Target, the HIT domain-containing protein of Mycolicibacterium madagascariense: MVVKTDLVAAFFPKEPATLGHTLVVPLKHIPDIWSVDDEYAAALMAVTREVAGAVRSAFEPEGLNIIQSNGEAATQTVDHLHVHVVPRWSGDDIGPIWPSGSSIDDASLDSALARLRATMAGAR

Starting nanobody (VHH), numbered sequentially along the chain: DVQLQASGGGSVQAGGSLRLSCVASQNLFDFDILGWYRQVPGSQRERVALIIDTFIRHAGSVEGRFTISRDNAKNSIYLQMNNLKPEDSAVYYCRAKNDNIYWGQGTQVTVSS

Predicted complex (target, then binder):
């Protein structure tokens, strides 16, 4: 156990991706980002930030990713929200996480932006 | 009081090899992070290599050419530098970190073309 609060726990995975890889999870069952309430969202992010700072000091990585996956296509394997704090080094076993380019044209991007803005306005 | 004594620098032609040594005044297990850094005039020090226990990493620019290692019995950290290039010319510093950060005095490496 790296840290535990009333709402959140942080600990090492059984099979870490890199040295210092840490998990941050809610202490009640929350399956994904769409199920988290404001209180737990805030607590998760606060502890994630604290853990990221400690990891940076303890291991001096070259970079760091915060990864939270929702759904099988995003490689979620456990039906409980996990925030991954992942220290990064050049040549580590994770490699690149982004594609080398985009296949989405400008017209599709403009349409997507308009649609998302409309949805955001309805949800607030 | 922690002291780190770096040695092994010198002048070498491109393609040559050098081995840097750093002797600590105390047991290497007293430190969490061991490393080698280098600095050219007018630039900040850059990390060349790092050891955390058995975890080892080298900077991309020296990967495959440089190897950091340790000899715990001799309280010593090494940097084997092979296939040296003129851009490797710098003052090389060993570093050890626990709650505090300690630096060696540096050793000059000069690589001529």

All structures and binding outcomes described here come from computational prediction, and none is measured.

## Trial 1: R95K

The predicted consequence of R95K is weakened binding. In the starting design, which is the first template, Arg95 of CDR3 forms a salt bridge with the target's Glu60. Lysine keeps that bridge, while the binder's Ile33 gains contact with target Phe59 and its Tyr37 gains a hydrogen bond to Glu60. The contacts do not explain the decline, though arginine's longer reach and flat guanidinium group may suit the carboxylate better.

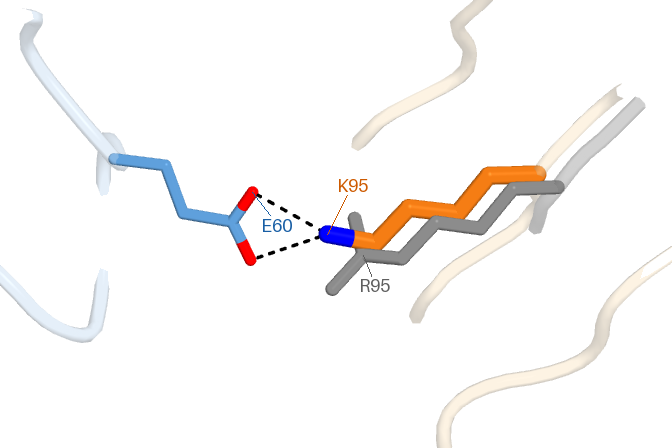
R95K beside target Glu60, with the old side chain in gray, the new one in orange and target residues in blue. These views use one predicted model apiece and draw its polar contacts as dashes; some don't hold up in repeat predictions, and the text doesn't count them.

## Trial 2: L50W

L50W is expected to make the nanobody bind the target worse. Leu50, in CDR2, only grazes the target's Phe59 and Glu60, whereas tryptophan lies against its Glu62 and Trp89. Meanwhile, the binder's Lys97 loses its salt bridge to Glu60 and merely rests against that residue. The bulky, rigid ring may shift the interface enough to disturb the charge pair.

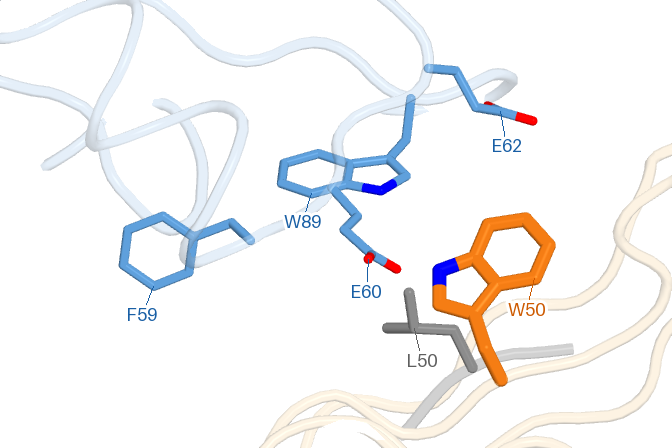
L50W with target Phe59, Glu60, Glu62 and Trp89.

## Trial 3: I52L

Swapped into the template, I52L impairs predicted binding. Isoleucine and leucine at this CDR2 position both sit against the target's Leu19 and Phe59, so the contacts offer no explanation. The two are isomers that branch at different carbons, and isoleucine's shape may simply fit this hydrophobic surface more closely.

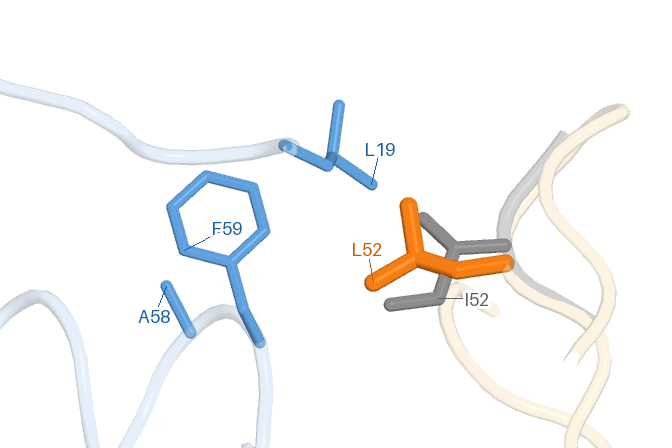
I52L with target Leu19, Ala58 and Phe59.

## Trial 4: K97T

The K97T variant's modelled affinity is far lower than the template's. Lys97, in CDR3, forms a hydrogen bond to the backbone of target Ser57 and a salt bridge with target Glu60. With threonine the complex cannot be modelled reliably, so its contacts are unknown. A short, neutral side chain cannot form the salt bridge and probably falls short of the backbone too.

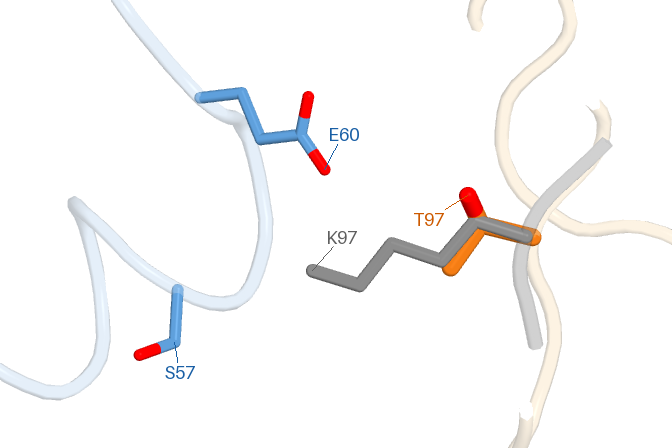
K97T with target Ser57 and Glu60.

## Trial 5: R57Y

The computed consequence of R57Y is weaker binding. The binder's Arg57, in CDR2, rests against the target's Trp89. Tyrosine keeps that contact and also lies against target Glu62, forming a hydrogen bond to it. The added contacts leave the result unexplained, although a bond to an exposed carboxylate may gain little over the water it replaces.

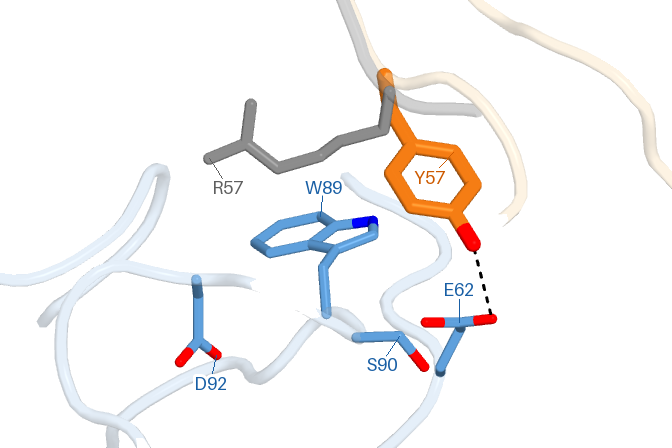
R57Y with target Glu62, Trp89, Ser90 and Asp92.

## Trial 6: R57H

R57H makes the nanobody a better predicted binder. Where arginine touches only the target's Trp89, histidine also meets Glu62 and forms hydrogen bonds to both the backbone and the side chain of target Ser90. Its compact ring can lie against tryptophan while presenting polar nitrogens to the neighboring serine. Neither arginine nor tyrosine makes these Ser90 bonds, so they are a likely source of the gain. R57H is carried forward in the template.

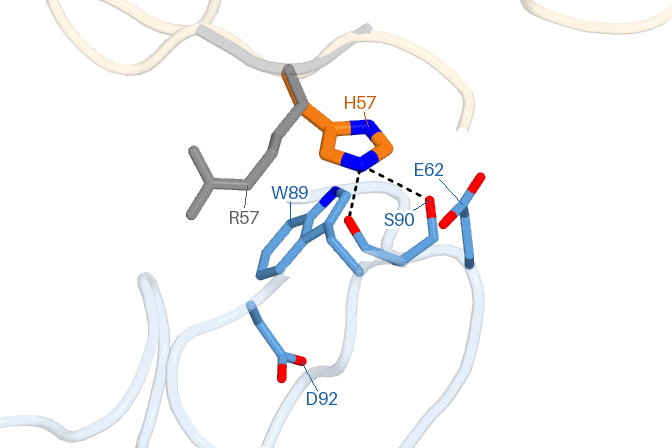
R57H with target Glu62, Trp89, Ser90 and Asp92.

## Trial 7: F55H

Placed in the new template, F55H severely impairs modelled binding. Phe55, in CDR2, lies against both Leu19 and Trp89 of the target, but histidine keeps only Leu19. The binder's His57 also loses its hydrogen bond to the side chain of target Ser90. A smaller, more polar ring seems poorly suited to spanning these hydrophobic residues.

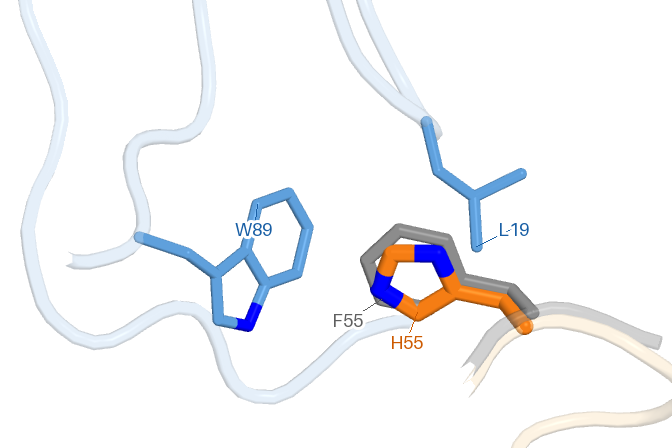
F55H with target Leu19 and Trp89.

## Trial 8: K97R

The K97R variant's predicted affinity is about the same as the template's. Arginine reproduces lysine's hydrogen bond to the backbone of target Ser57 and its salt bridge with Glu60, and adds some packing against Glu60. Set beside K97T, this suggests that the position needs a long, positively charged side chain and accepts either one. The template keeps Lys97.

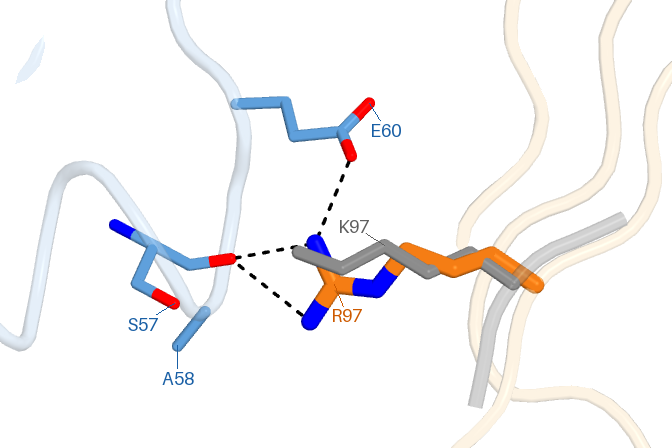
K97R with target Ser57, Ala58 and Glu60.

## Trial 9: L50M

The expected consequence of L50M is strengthened binding. In place of leucine's glancing contact with the target's Phe59 and Glu60, methionine settles against its Trp89. The binder's His57 no longer touches target Glu62, but the salt bridges survive. Tryptophan at this position also reaches Trp89, so reach alone is not enough. Methionine's slender, flexible chain probably gets there without upsetting the rest of the interface. L50M joins R57H in the template.

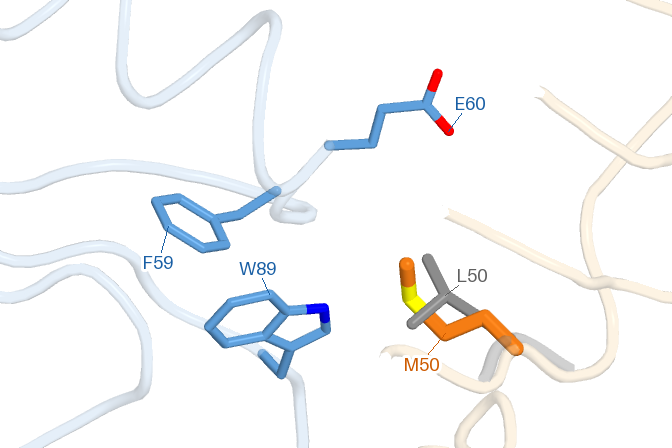
L50M with target Phe59, Glu60 and Trp89.

## Trial 10: F55L

F55L is predicted to make the nanobody bind far worse. Like phenylalanine, leucine touches the target's Leu19 and Trp89, so a change of partners cannot account for the drop. Leucine is shorter and has no flat aromatic face, and it may cover those residues less fully. Hydrophobicity alone appears insufficient here.

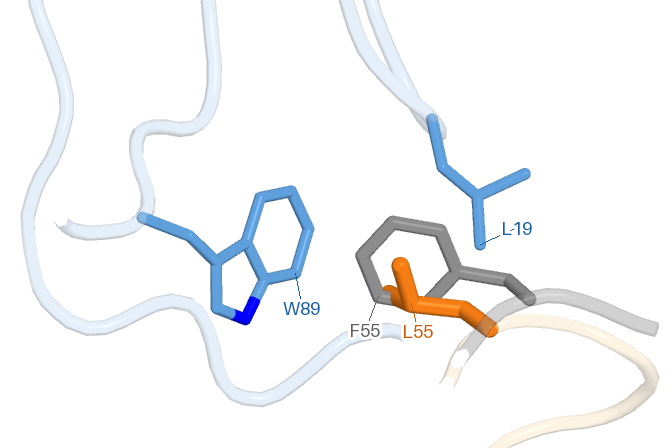
F55L with target Leu19 and Trp89.

## Trial 11: F55Y

Introduced into the template, F55Y impairs computed binding, though less than leucine does. Tyrosine retains the ring and its contacts with the target's Leu19 and Trp89, leaving no clear cause for the decline. The added hydroxyl finds no hydrogen-bond partner on the target and may be costly to place near a nonpolar surface.

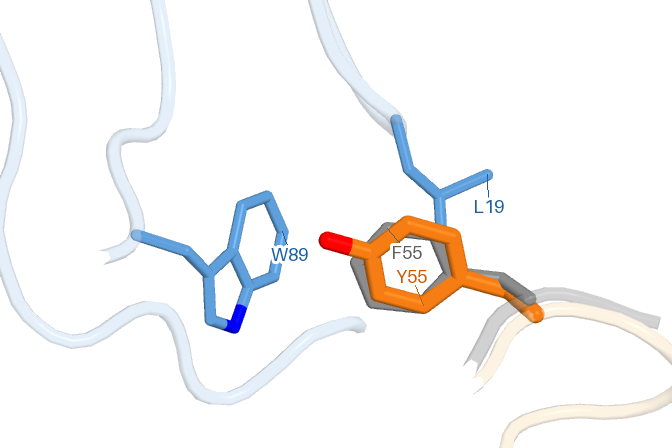
F55Y with target Leu19 and Trp89.

## Trial 12: H57V

The H57V variant's expected affinity is far below the template's. Valine still touches the target's Trp89, but its small hydrocarbon side chain cannot replace histidine's hydrogen bonds to target Ser90. This supports the view that the position needs polar atoms in the right place as well as contact with the tryptophan.

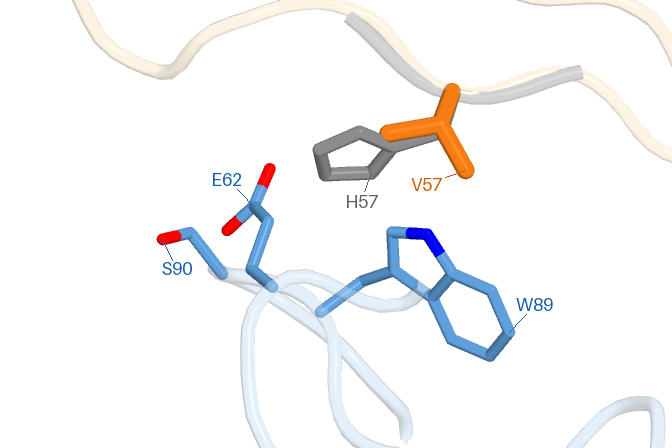
H57V with target Glu62, Trp89 and Ser90.

## Trial 13: R95V

The modelled consequence of R95V is greatly weakened binding. The salt bridge from Arg95 to target Glu60 disappears, and valine makes no lasting contact with the target. Nearby, the binder's Lys97 gains packing against Glu60 but loses its hydrogen bond to the backbone of target Ser57. Removing a charged partner of Glu60 is the likely main cost.

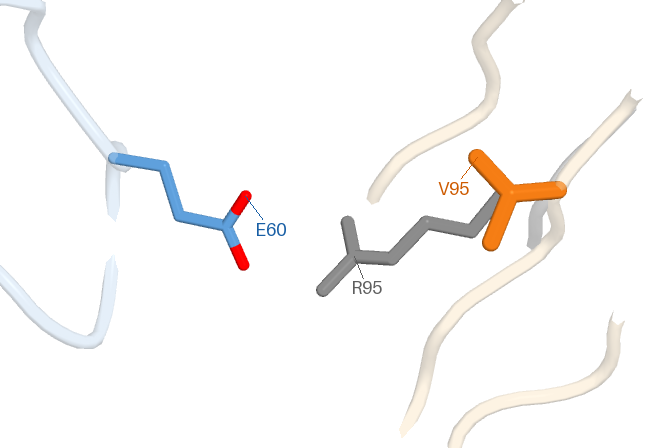
R95V with target Glu60.

## Trial 14: F55H

F55H, now tried with Met50 present, is predicted to make the nanobody bind far worse. Histidine again keeps phenylalanine's contact with target Leu19 and loses the one with Trp89. This time the binder's His57 holds its bonds to target Ser90 and regains contact with Glu62. The penalty therefore seems to arise at position 55 itself, and Met50's hold on Trp89 does not make up for it.

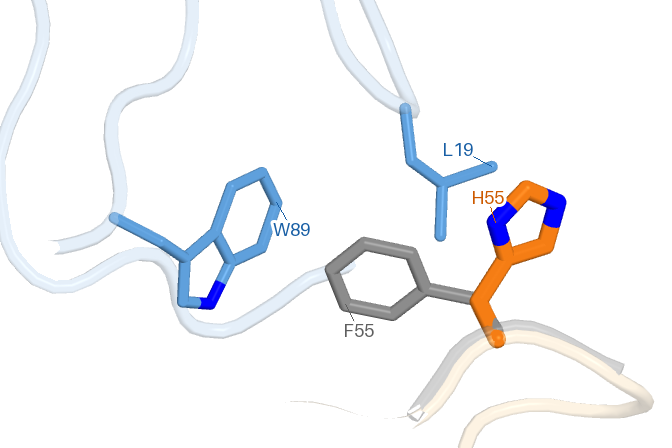
F55H in the Met50 template, with target Leu19 and Trp89.

## Trial 15: H57R

Swapped into the template, H57R, which restores the starting residue, impairs predicted binding. Arginine stays against the target's Trp89 but gives up histidine's hydrogen bonds to Ser90, and a new contact between binder Ile33 and target Phe59 does not compensate. Histidine's advantage thus holds with either leucine or methionine at position 50. Arginine costs less than valine, perhaps because it offers Trp89 a broader surface.

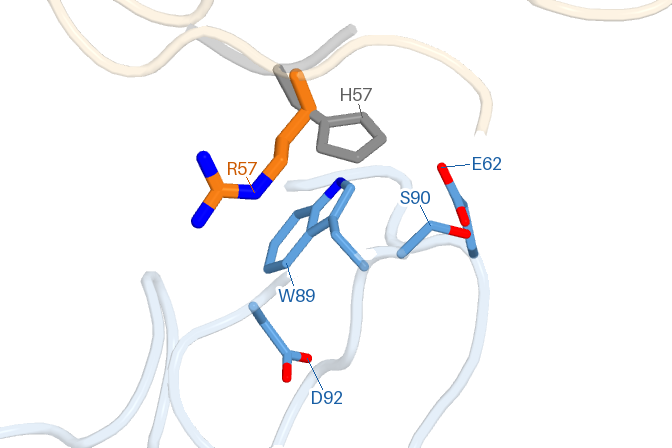
H57R with target Glu62, Trp89, Ser90 and Asp92.

## Trial 16: F55M

The F55M variant's computed affinity is lower than the template's. Methionine keeps phenylalanine's contacts with the target's Leu19 and Trp89, and the binder's His57 gains contact with target Glu62, so no lost partner explains the result. The loss is milder than with leucine or histidine. A longer nonpolar chain may imitate the phenyl ring's reach without matching its flat surface.

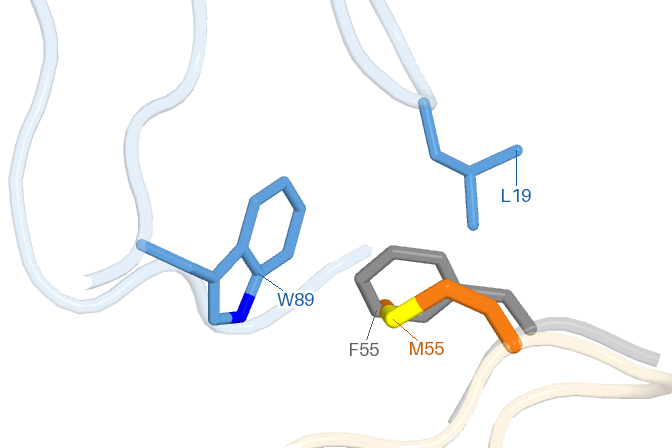
F55M with target Leu19 and Trp89.

## Trial 17: R95I

The predicted consequence of R95I is much weaker binding. Isoleucine cannot form arginine's salt bridge with target Glu60 and finds no stable contact of its own. Unlike with valine, the binder's other contacts are unchanged, which points more directly to the missing bridge as the cause.

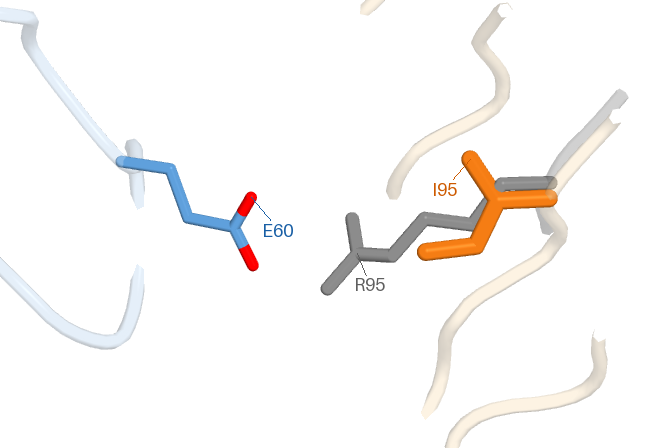
R95I with target Glu60.

## Trial 18: R95M

R95M is expected to make the nanobody bind far worse. Methionine comes closer to arginine's length than valine or isoleucine does, yet it too loses the salt bridge to target Glu60 and makes no persistent contact. Since lysine is the least damaging replacement tried, positive charge appears to matter more here than length alone.

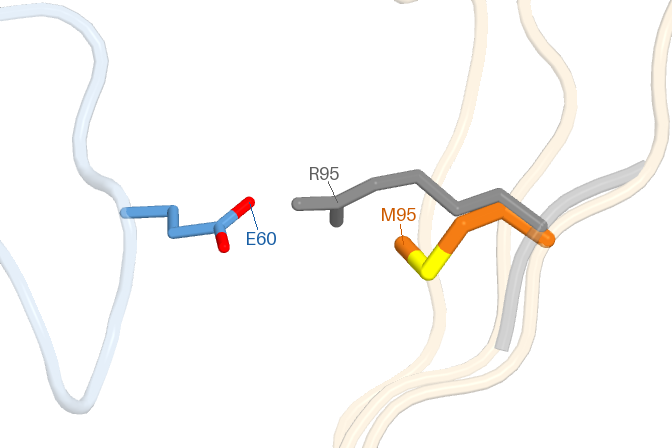
R95M with target Glu60.

## The final design

The best design overall carries L50M and R57H, both in CDR2. It is predicted to bind far better than the starting nanobody, and its interface is modelled with confidence.

Final sequence: DVQLQASGGGSVQAGGSLRLSCVASQNLFDFDILGWYRQVPGSQRERVAMIIDTFIHHAGSVEGRFTISRDNAKNSIYLQMNNLKPEDSAVYYCRAKNDNIYWGQGTQVTVSS

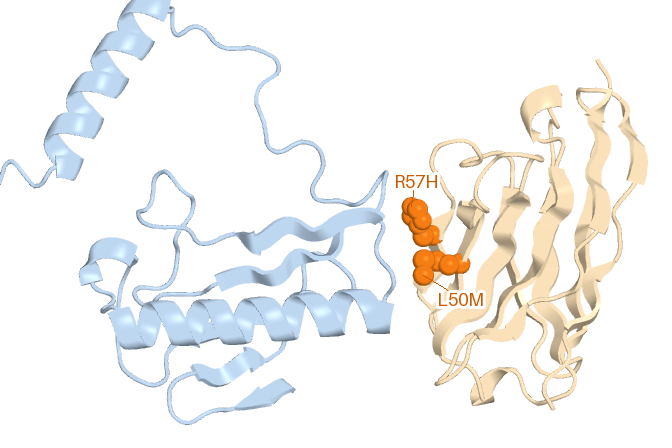
The final complex, with the target in pale blue, the binder in pale orange and the side chains changed by L50M and R57H as orange spheres.

## What this target wants from a binder

The predictions favor positive charge around the target's Glu60, a loop residue that forms salt bridges with the binder's Arg47, Arg95 and Lys97. Arginine does best at position 95. Position 97, which also bonds to the backbone of target Ser57, takes lysine or arginine about equally well. Framework Arg47 additionally bonds to the backbone of Glu60, and Ile33 of CDR1 rests against that glutamate, but neither is mutated, so their importance is untested.

On the target's hydrophobic Leu19, Phe59 and Trp89, the predictions favor particular shapes from CDR2: isoleucine at 52, phenylalanine at 55 and flexible methionine at 50. At binder position 57 they favor histidine, which combines contact with Trp89 and hydrogen bonds to target Ser90.

The models argue against uncharged residues at binder positions 95 and 97, bulky tryptophan at 50, leucine at 52, and side chains at 57 that miss the target's Ser90. Every replacement tried for Phe55 lowers predicted binding, histidine and leucine most of all. Touching the same target residues, or additional ones, does not by itself make a better predicted binder.